Designing a minibinder for 2-Cys peroxiredoxin

The starting design is an 81-residue minibinder that lays two helices against its target, 2-Cys peroxiredoxin.

Target sequence: MEVTINGEHRQLVGNPPAVGEDVPHFKVFDKDNQKIKTRELFGKPTLISVVPNINTSVCSIQTKKFNQLMDQYPGANFLTVSTNTIEDQQNWCAAEGVKNMKMVADSEQSFGYALKVLIPDEGILARSIWVLDADGKIVYEQVVPEVVDEPDYDAALAALKKLL

Starting design: QAAESTTTDHLRRRRQRQQLQDNIAYLQNRLQTRLQRRAQNQHQGDNNQQDPYAYYDDEDDIADDLQQLASIMRELAQAAQ

On the binder's first helix, R30 and R34 form salt bridges with target E108. On the second, D60, D61 and D64 pair with a basic patch made of target K27, K35, K37 and R39, while Q68 and I72 rest on target Y113, and E75 on target V13.

All structures and effects on binding here are a model's estimates, not measurements. Each trial makes replacements in the binder and is compared with the template, the best design so far.

Problem 1. Would you expect N23→D with D64→I to help this binder engage the target?

Solution. No, predicted engagement seems about the same, and the template stays. Where N23 only grazes target Y113, D23 packs against it and makes a hydrogen bond. I64 gives up a salt bridge to target K27 and a hydrogen bond to S110, lying instead on target H25 and F26. Gains and losses may cancel.

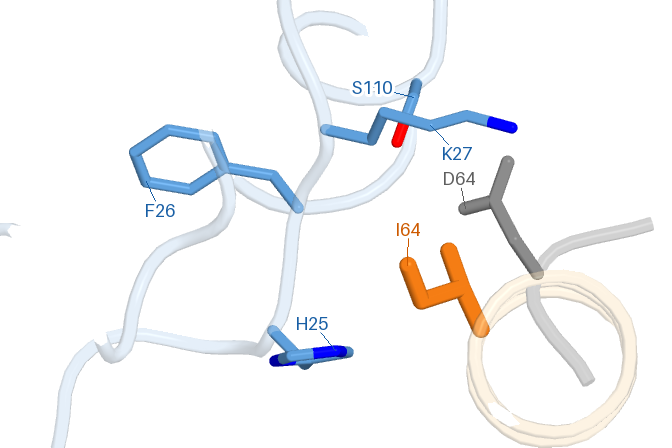
D64→I near target H25, F26, K27 and S110, with the old side chain gray, the new one orange and target residues blue. These views use one predicted model apiece and draw its polar contacts as dashes; the discussion ignores those that don't recur across predictions.

Problem 2. What's the likely effect of R30→L with E75→R?

Solution. Likely a loss in binding, and the model cannot place the variant reliably. Leucine cannot keep R30's salt bridge to target E108, and arginine reverses the charge beside target V13. Either could be responsible.

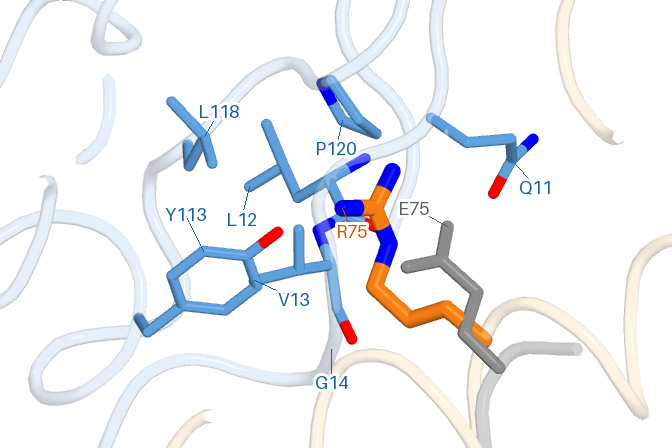
E75→R laid onto the template's pose, near target V13, Y113 and P120.

Problem 3. Do R30→K, D60→L and I72→V leave binding unchanged?

Solution. No, predicted binding goes down, and the pose becomes uncertain. Lysine keeps the charge facing target E108 but has less reach. Leucine removes the acid paired with target K37 and R39, and valine offers target Y113 less surface.

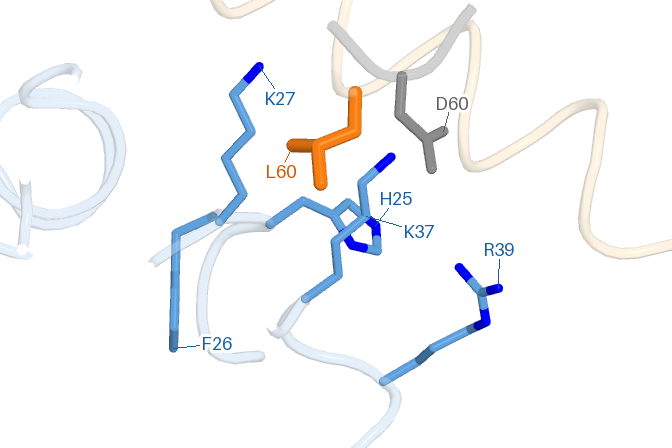
D60→L near target K27, K37 and R39.

Problem 4. Label the variant with D57→P and D61→N as gain, loss or neutral for binding.

Solution. A predicted loss, with no dependable pose. D61 bridges target K27 and K35, which neutral asparagine cannot do. D57 only brushes target K35, but proline may disturb the binder's helix.

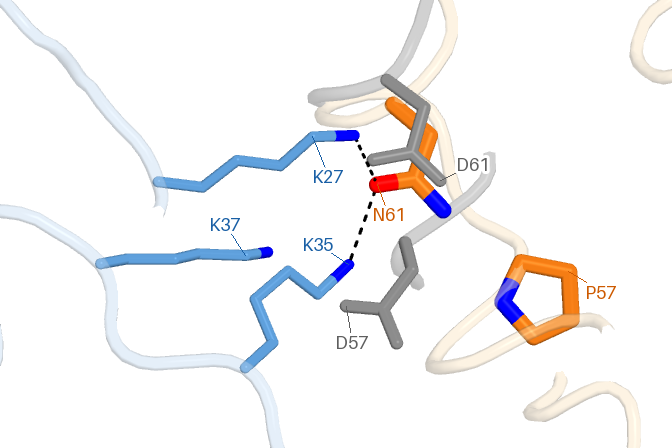
D61→N and D57→P near target K27, K35 and K37.

Problem 5. Would you expect A25→V with S71→I to improve engagement?

Solution. Yes, it should help greatly, and this variant becomes the template. S71 hydrogen-bonds to target K116, whereas I71 packs against target V13, Y113 and K116. Covering this largely nonpolar patch plausibly explains the gain. Binder position 25 has no lasting contact before or after, though valine may contribute indirectly.

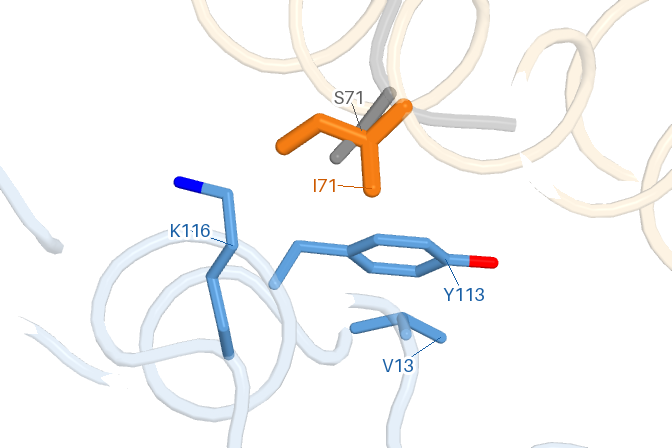
S71→I near target V13, Y113 and K116.

Problem 6. What's the likely effect of R34→F, D58→L and D64→N?

Solution. Likely a large loss in binding, and no convincing pose emerges. In this template R34 pairs with target E108, and D58 with target K35 and K37, while D64 makes only glancing contact. Removing these charges probably spoils the electrostatic match.

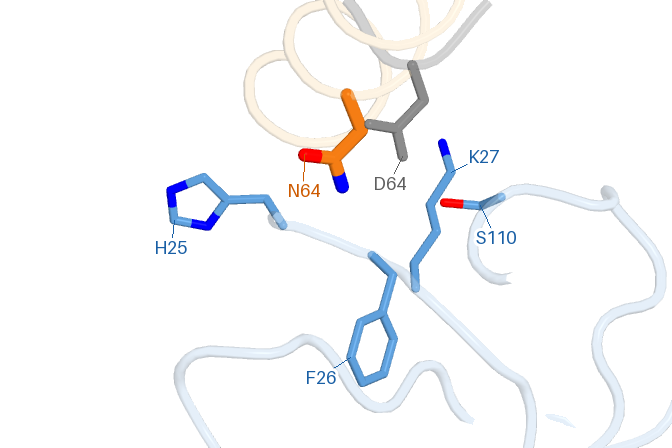
D64→N near target H25, F26, K27 and S110.

Problem 7. Do L11→R, Q19→G and Q68→I leave binding unchanged?

Solution. No, predicted binding goes up, and all three are carried forward. I68 trades a hydrogen bond to the target's E108 backbone for packing on S110, while staying on Y113. G19 largely gives up glutamine's contact with target D121, and position 11 makes no steady contact either way. Elsewhere, binder T8 and R12 settle on the target strand at H9, and D58 loses its salt bridges. The added packing may outweigh the losses, but no replacement can be credited alone.

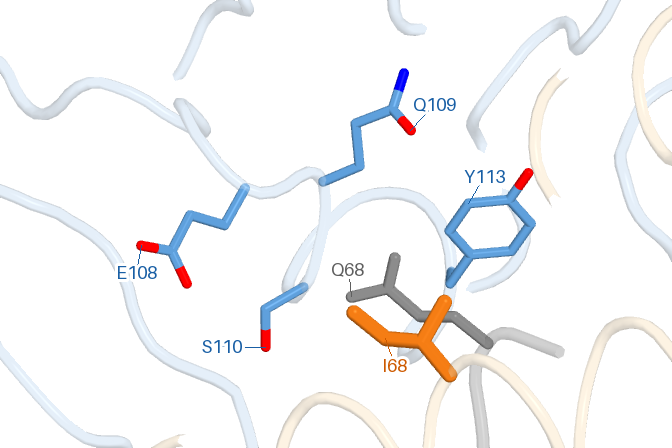
Q68→I near target E108, Q109, S110 and Y113.

Problem 8. Label the variant with L20→F, I71→F and E75→L as gain, loss or neutral.

Solution. A large predicted loss. F20 keeps target P120 but leaves Y113 for V13, while F71 spreads from target Y113 onto V13 and K116. L75 loses the salt bridge to target K116 and scarcely reaches V13. Binder T8 and R12 also lose contacts, so the bulky rings may be nudging the first helix away.

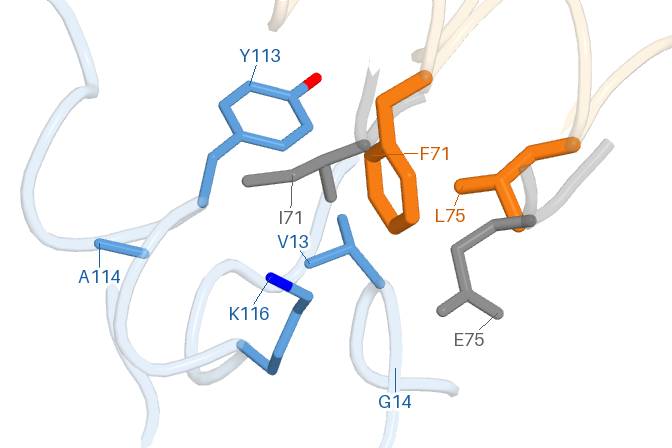
I71→F and E75→L near target V13, Y113 and K116.

Problem 9. Would you expect L20→S with D57→G to improve engagement?

Solution. No, it should hinder engagement badly, and the binder's placement becomes doubtful. L20 lies against target Y113 and P120, a nonpolar surface that small, polar serine would cover poorly. D57 hardly meets target K35, but glycine may loosen the binder's helix.

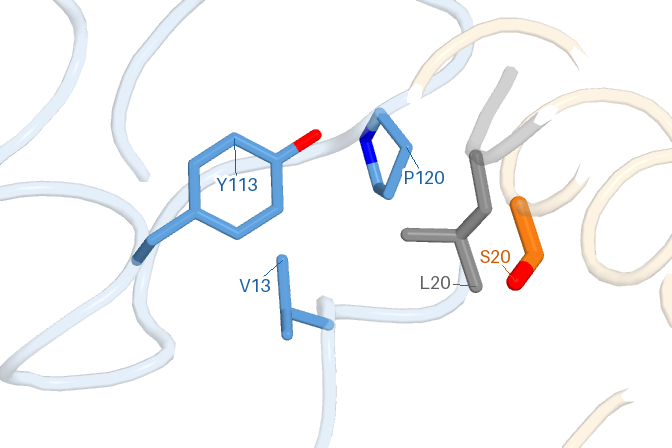
L20→S laid onto the template's pose, near target V13, Y113 and P120.

Problem 10. What's the likely effect of R15→A, R34→Y and D64→N?

Solution. Likely a steep loss in binding, with no trustworthy pose. Each replacement removes a charge used in a salt bridge: R15 to target D121, R34 to target E108, and D64 to target K27. Their separate costs are unknown.

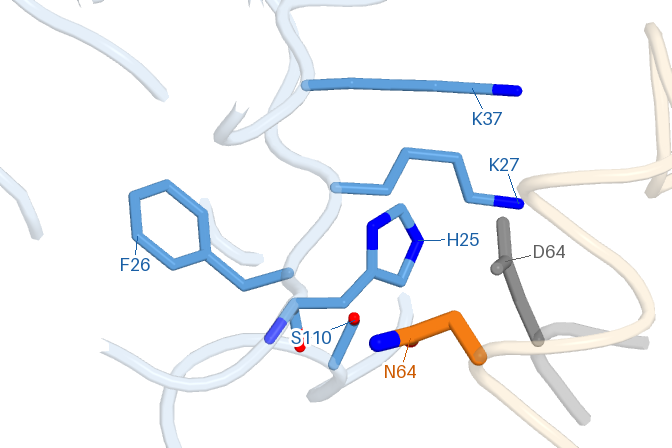
D64→N laid onto the template's pose, near target H25, K27 and S110.

Problem 11. Do R12→V, R34→F and Y55→F leave binding unchanged?

Solution. No, predicted binding falls sharply, and the model finds no clear placement. R12 lies along target H9, R10 and Q11 and pairs with target E2, while R34 pairs with target E108. Neither salt bridge can survive these replacements. Y55 has no stable target contact to lose.

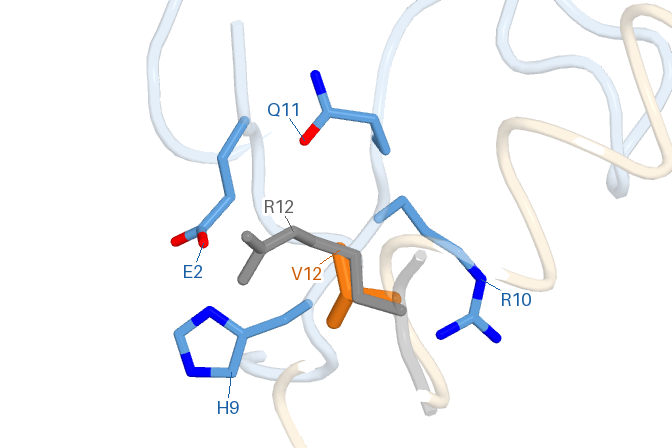
R12→V laid onto the template's pose, near target E2, H9, R10 and Q11.

Problem 12. Label the variant with R12→V and N23→D as gain, loss or neutral.

Solution. A predicted gain, and the new template. V12 still packs on target H9, R10 and Q11, though the salt bridge to E2 and hydrogen bond to Q11 are gone. D23, like N23, packs on and hydrogen-bonds to target Y113. These contacts do not explain the gain. Valine is evidently tolerated, however, which shifts suspicion in trial 11 toward R34→F.

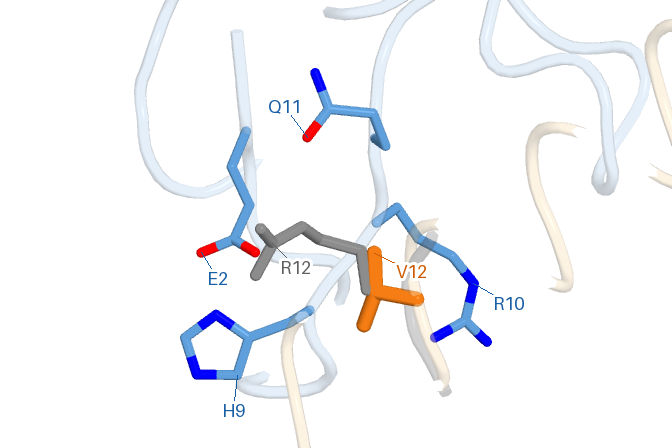
R12→V near target E2, H9, R10 and Q11.

Problem 13. Would you expect L69→I with E75→R to improve engagement?

Solution. No, it should hinder engagement severely. R75 stays on target V13 but loses the salt bridge to K116, whose positive charge it now shares. Binder position 69 makes no regular contact as either residue. Binder D60 and D64 gain contacts, but V12 and R15 lose packing, suggesting that the first helix sits less snugly.

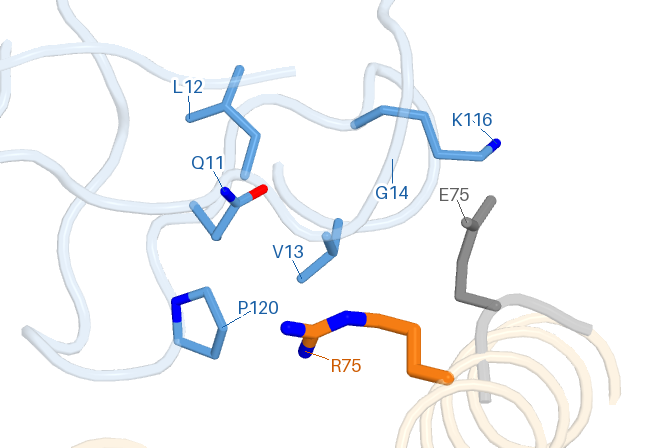
E75→R near target V13, K116 and P120.

Problem 14. What's the likely effect of Q16→A with R34→Y?

Solution. Likely a major loss in binding, leaving the pose unresolved. Q16 packs on target Q11 and P120 and hydrogen-bonds to the backbone of target L12 and V13, bonds that alanine's side chain cannot make. Tyrosine again removes the charge paired with target E108.

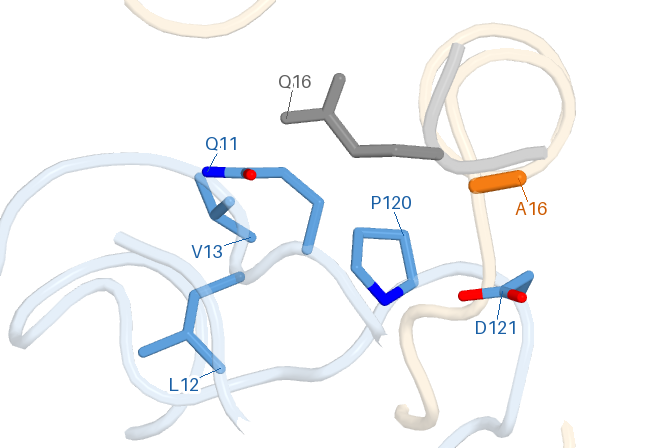
Q16→A laid onto the template's pose, near target Q11, L12, V13 and P120.

Problem 15. Do Q16→A and E75→R leave binding unchanged?

Solution. No, predicted binding drops a long way, and the pose shifts. A16 keeps none of glutamine's contacts, R75 leaves target V13 and K116 for P120, and binder V12 comes off the target strand. Both replaced residues may help hold this end of the binder in place.

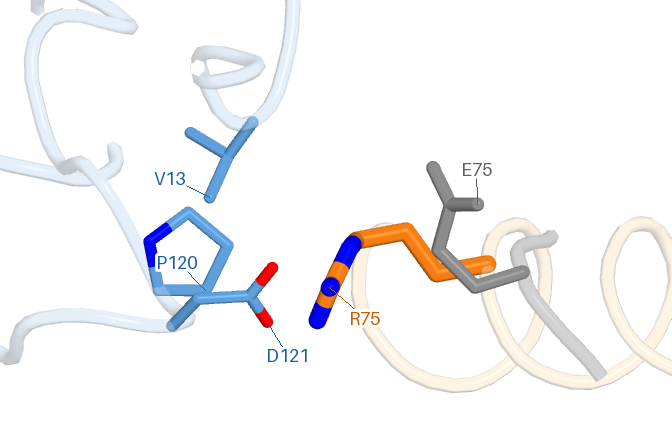
E75→R with the old binder laid onto the new pose, near target V13, P120 and D121.

Problem 16. Label the variant with L27→V and E75→R as gain, loss or neutral.

Solution. A large predicted loss. Binder position 27 has no consistent target contact with either side chain. R75 touches target V13 but forfeits the K116 salt bridge, and binder V12 and Q16 lose contacts too. Every variant carrying E75→R fares worse, which implicates the charge reversal, although it is never tested alone.

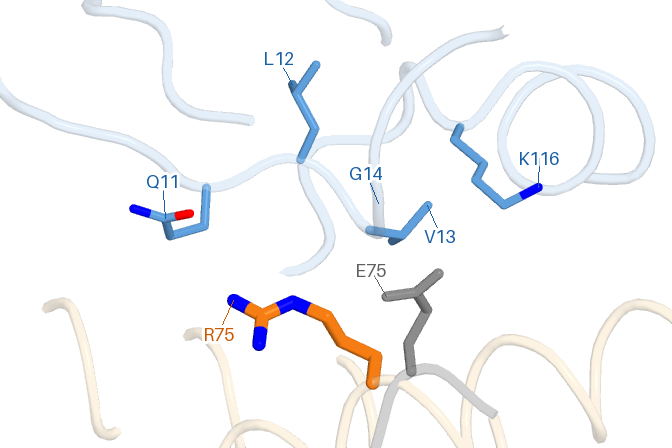
E75→R near target V13, G14 and K116.

The best design is the template from trial 12, carrying L11→R, R12→V, Q19→G, N23→D, A25→V, Q68→I and S71→I. It is predicted to bind far better than the start, with a confidently modelled interface.

Final design: QAAESTTTDHRVRRRQRQGLQDDIVYLQNRLQTRLQRRAQNQHQGDNNQQDPYAYYDDEDDIADDLQILAIIMRELAQAAQ

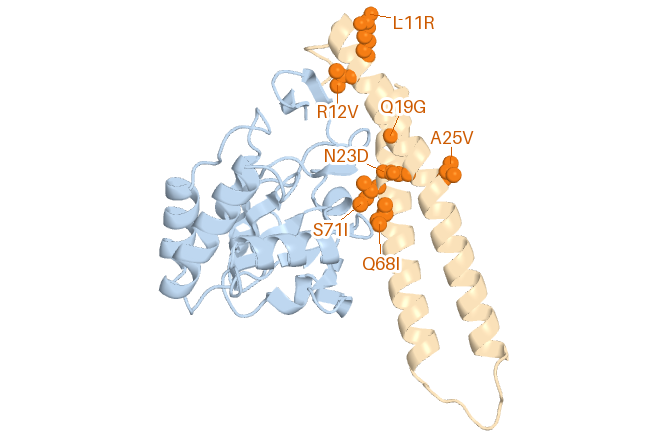
The whole final complex, with the target pale blue, the binder pale orange and side chains that differ from the start as orange spheres.

The predictions favor aliphatic side chains around target Y113: binder L20, I68, I71 and I72, with D23 adding a hydrogen bond. On the first helix they favor V12 against the target's H9–Q11 strand and Q16 bonding to the backbone just beyond it.

They also favor matched charges around this core. Binder R15 faces target D121 and E122, and R30 and R34 face target E108. Binder D57, D60, D61 and D64 meet target K27, K35 and K37, although position 64 accepts isoleucine in one early variant. Binder E75 pairs with target K116.

Since the replacements come in groups, the warnings are inferences. The predictions argue against arginine at binder position 75, aromatic rings at 34, alanine at 16, serine at 20, phenylalanines together at 20 and 71, and removing several paired charges at once.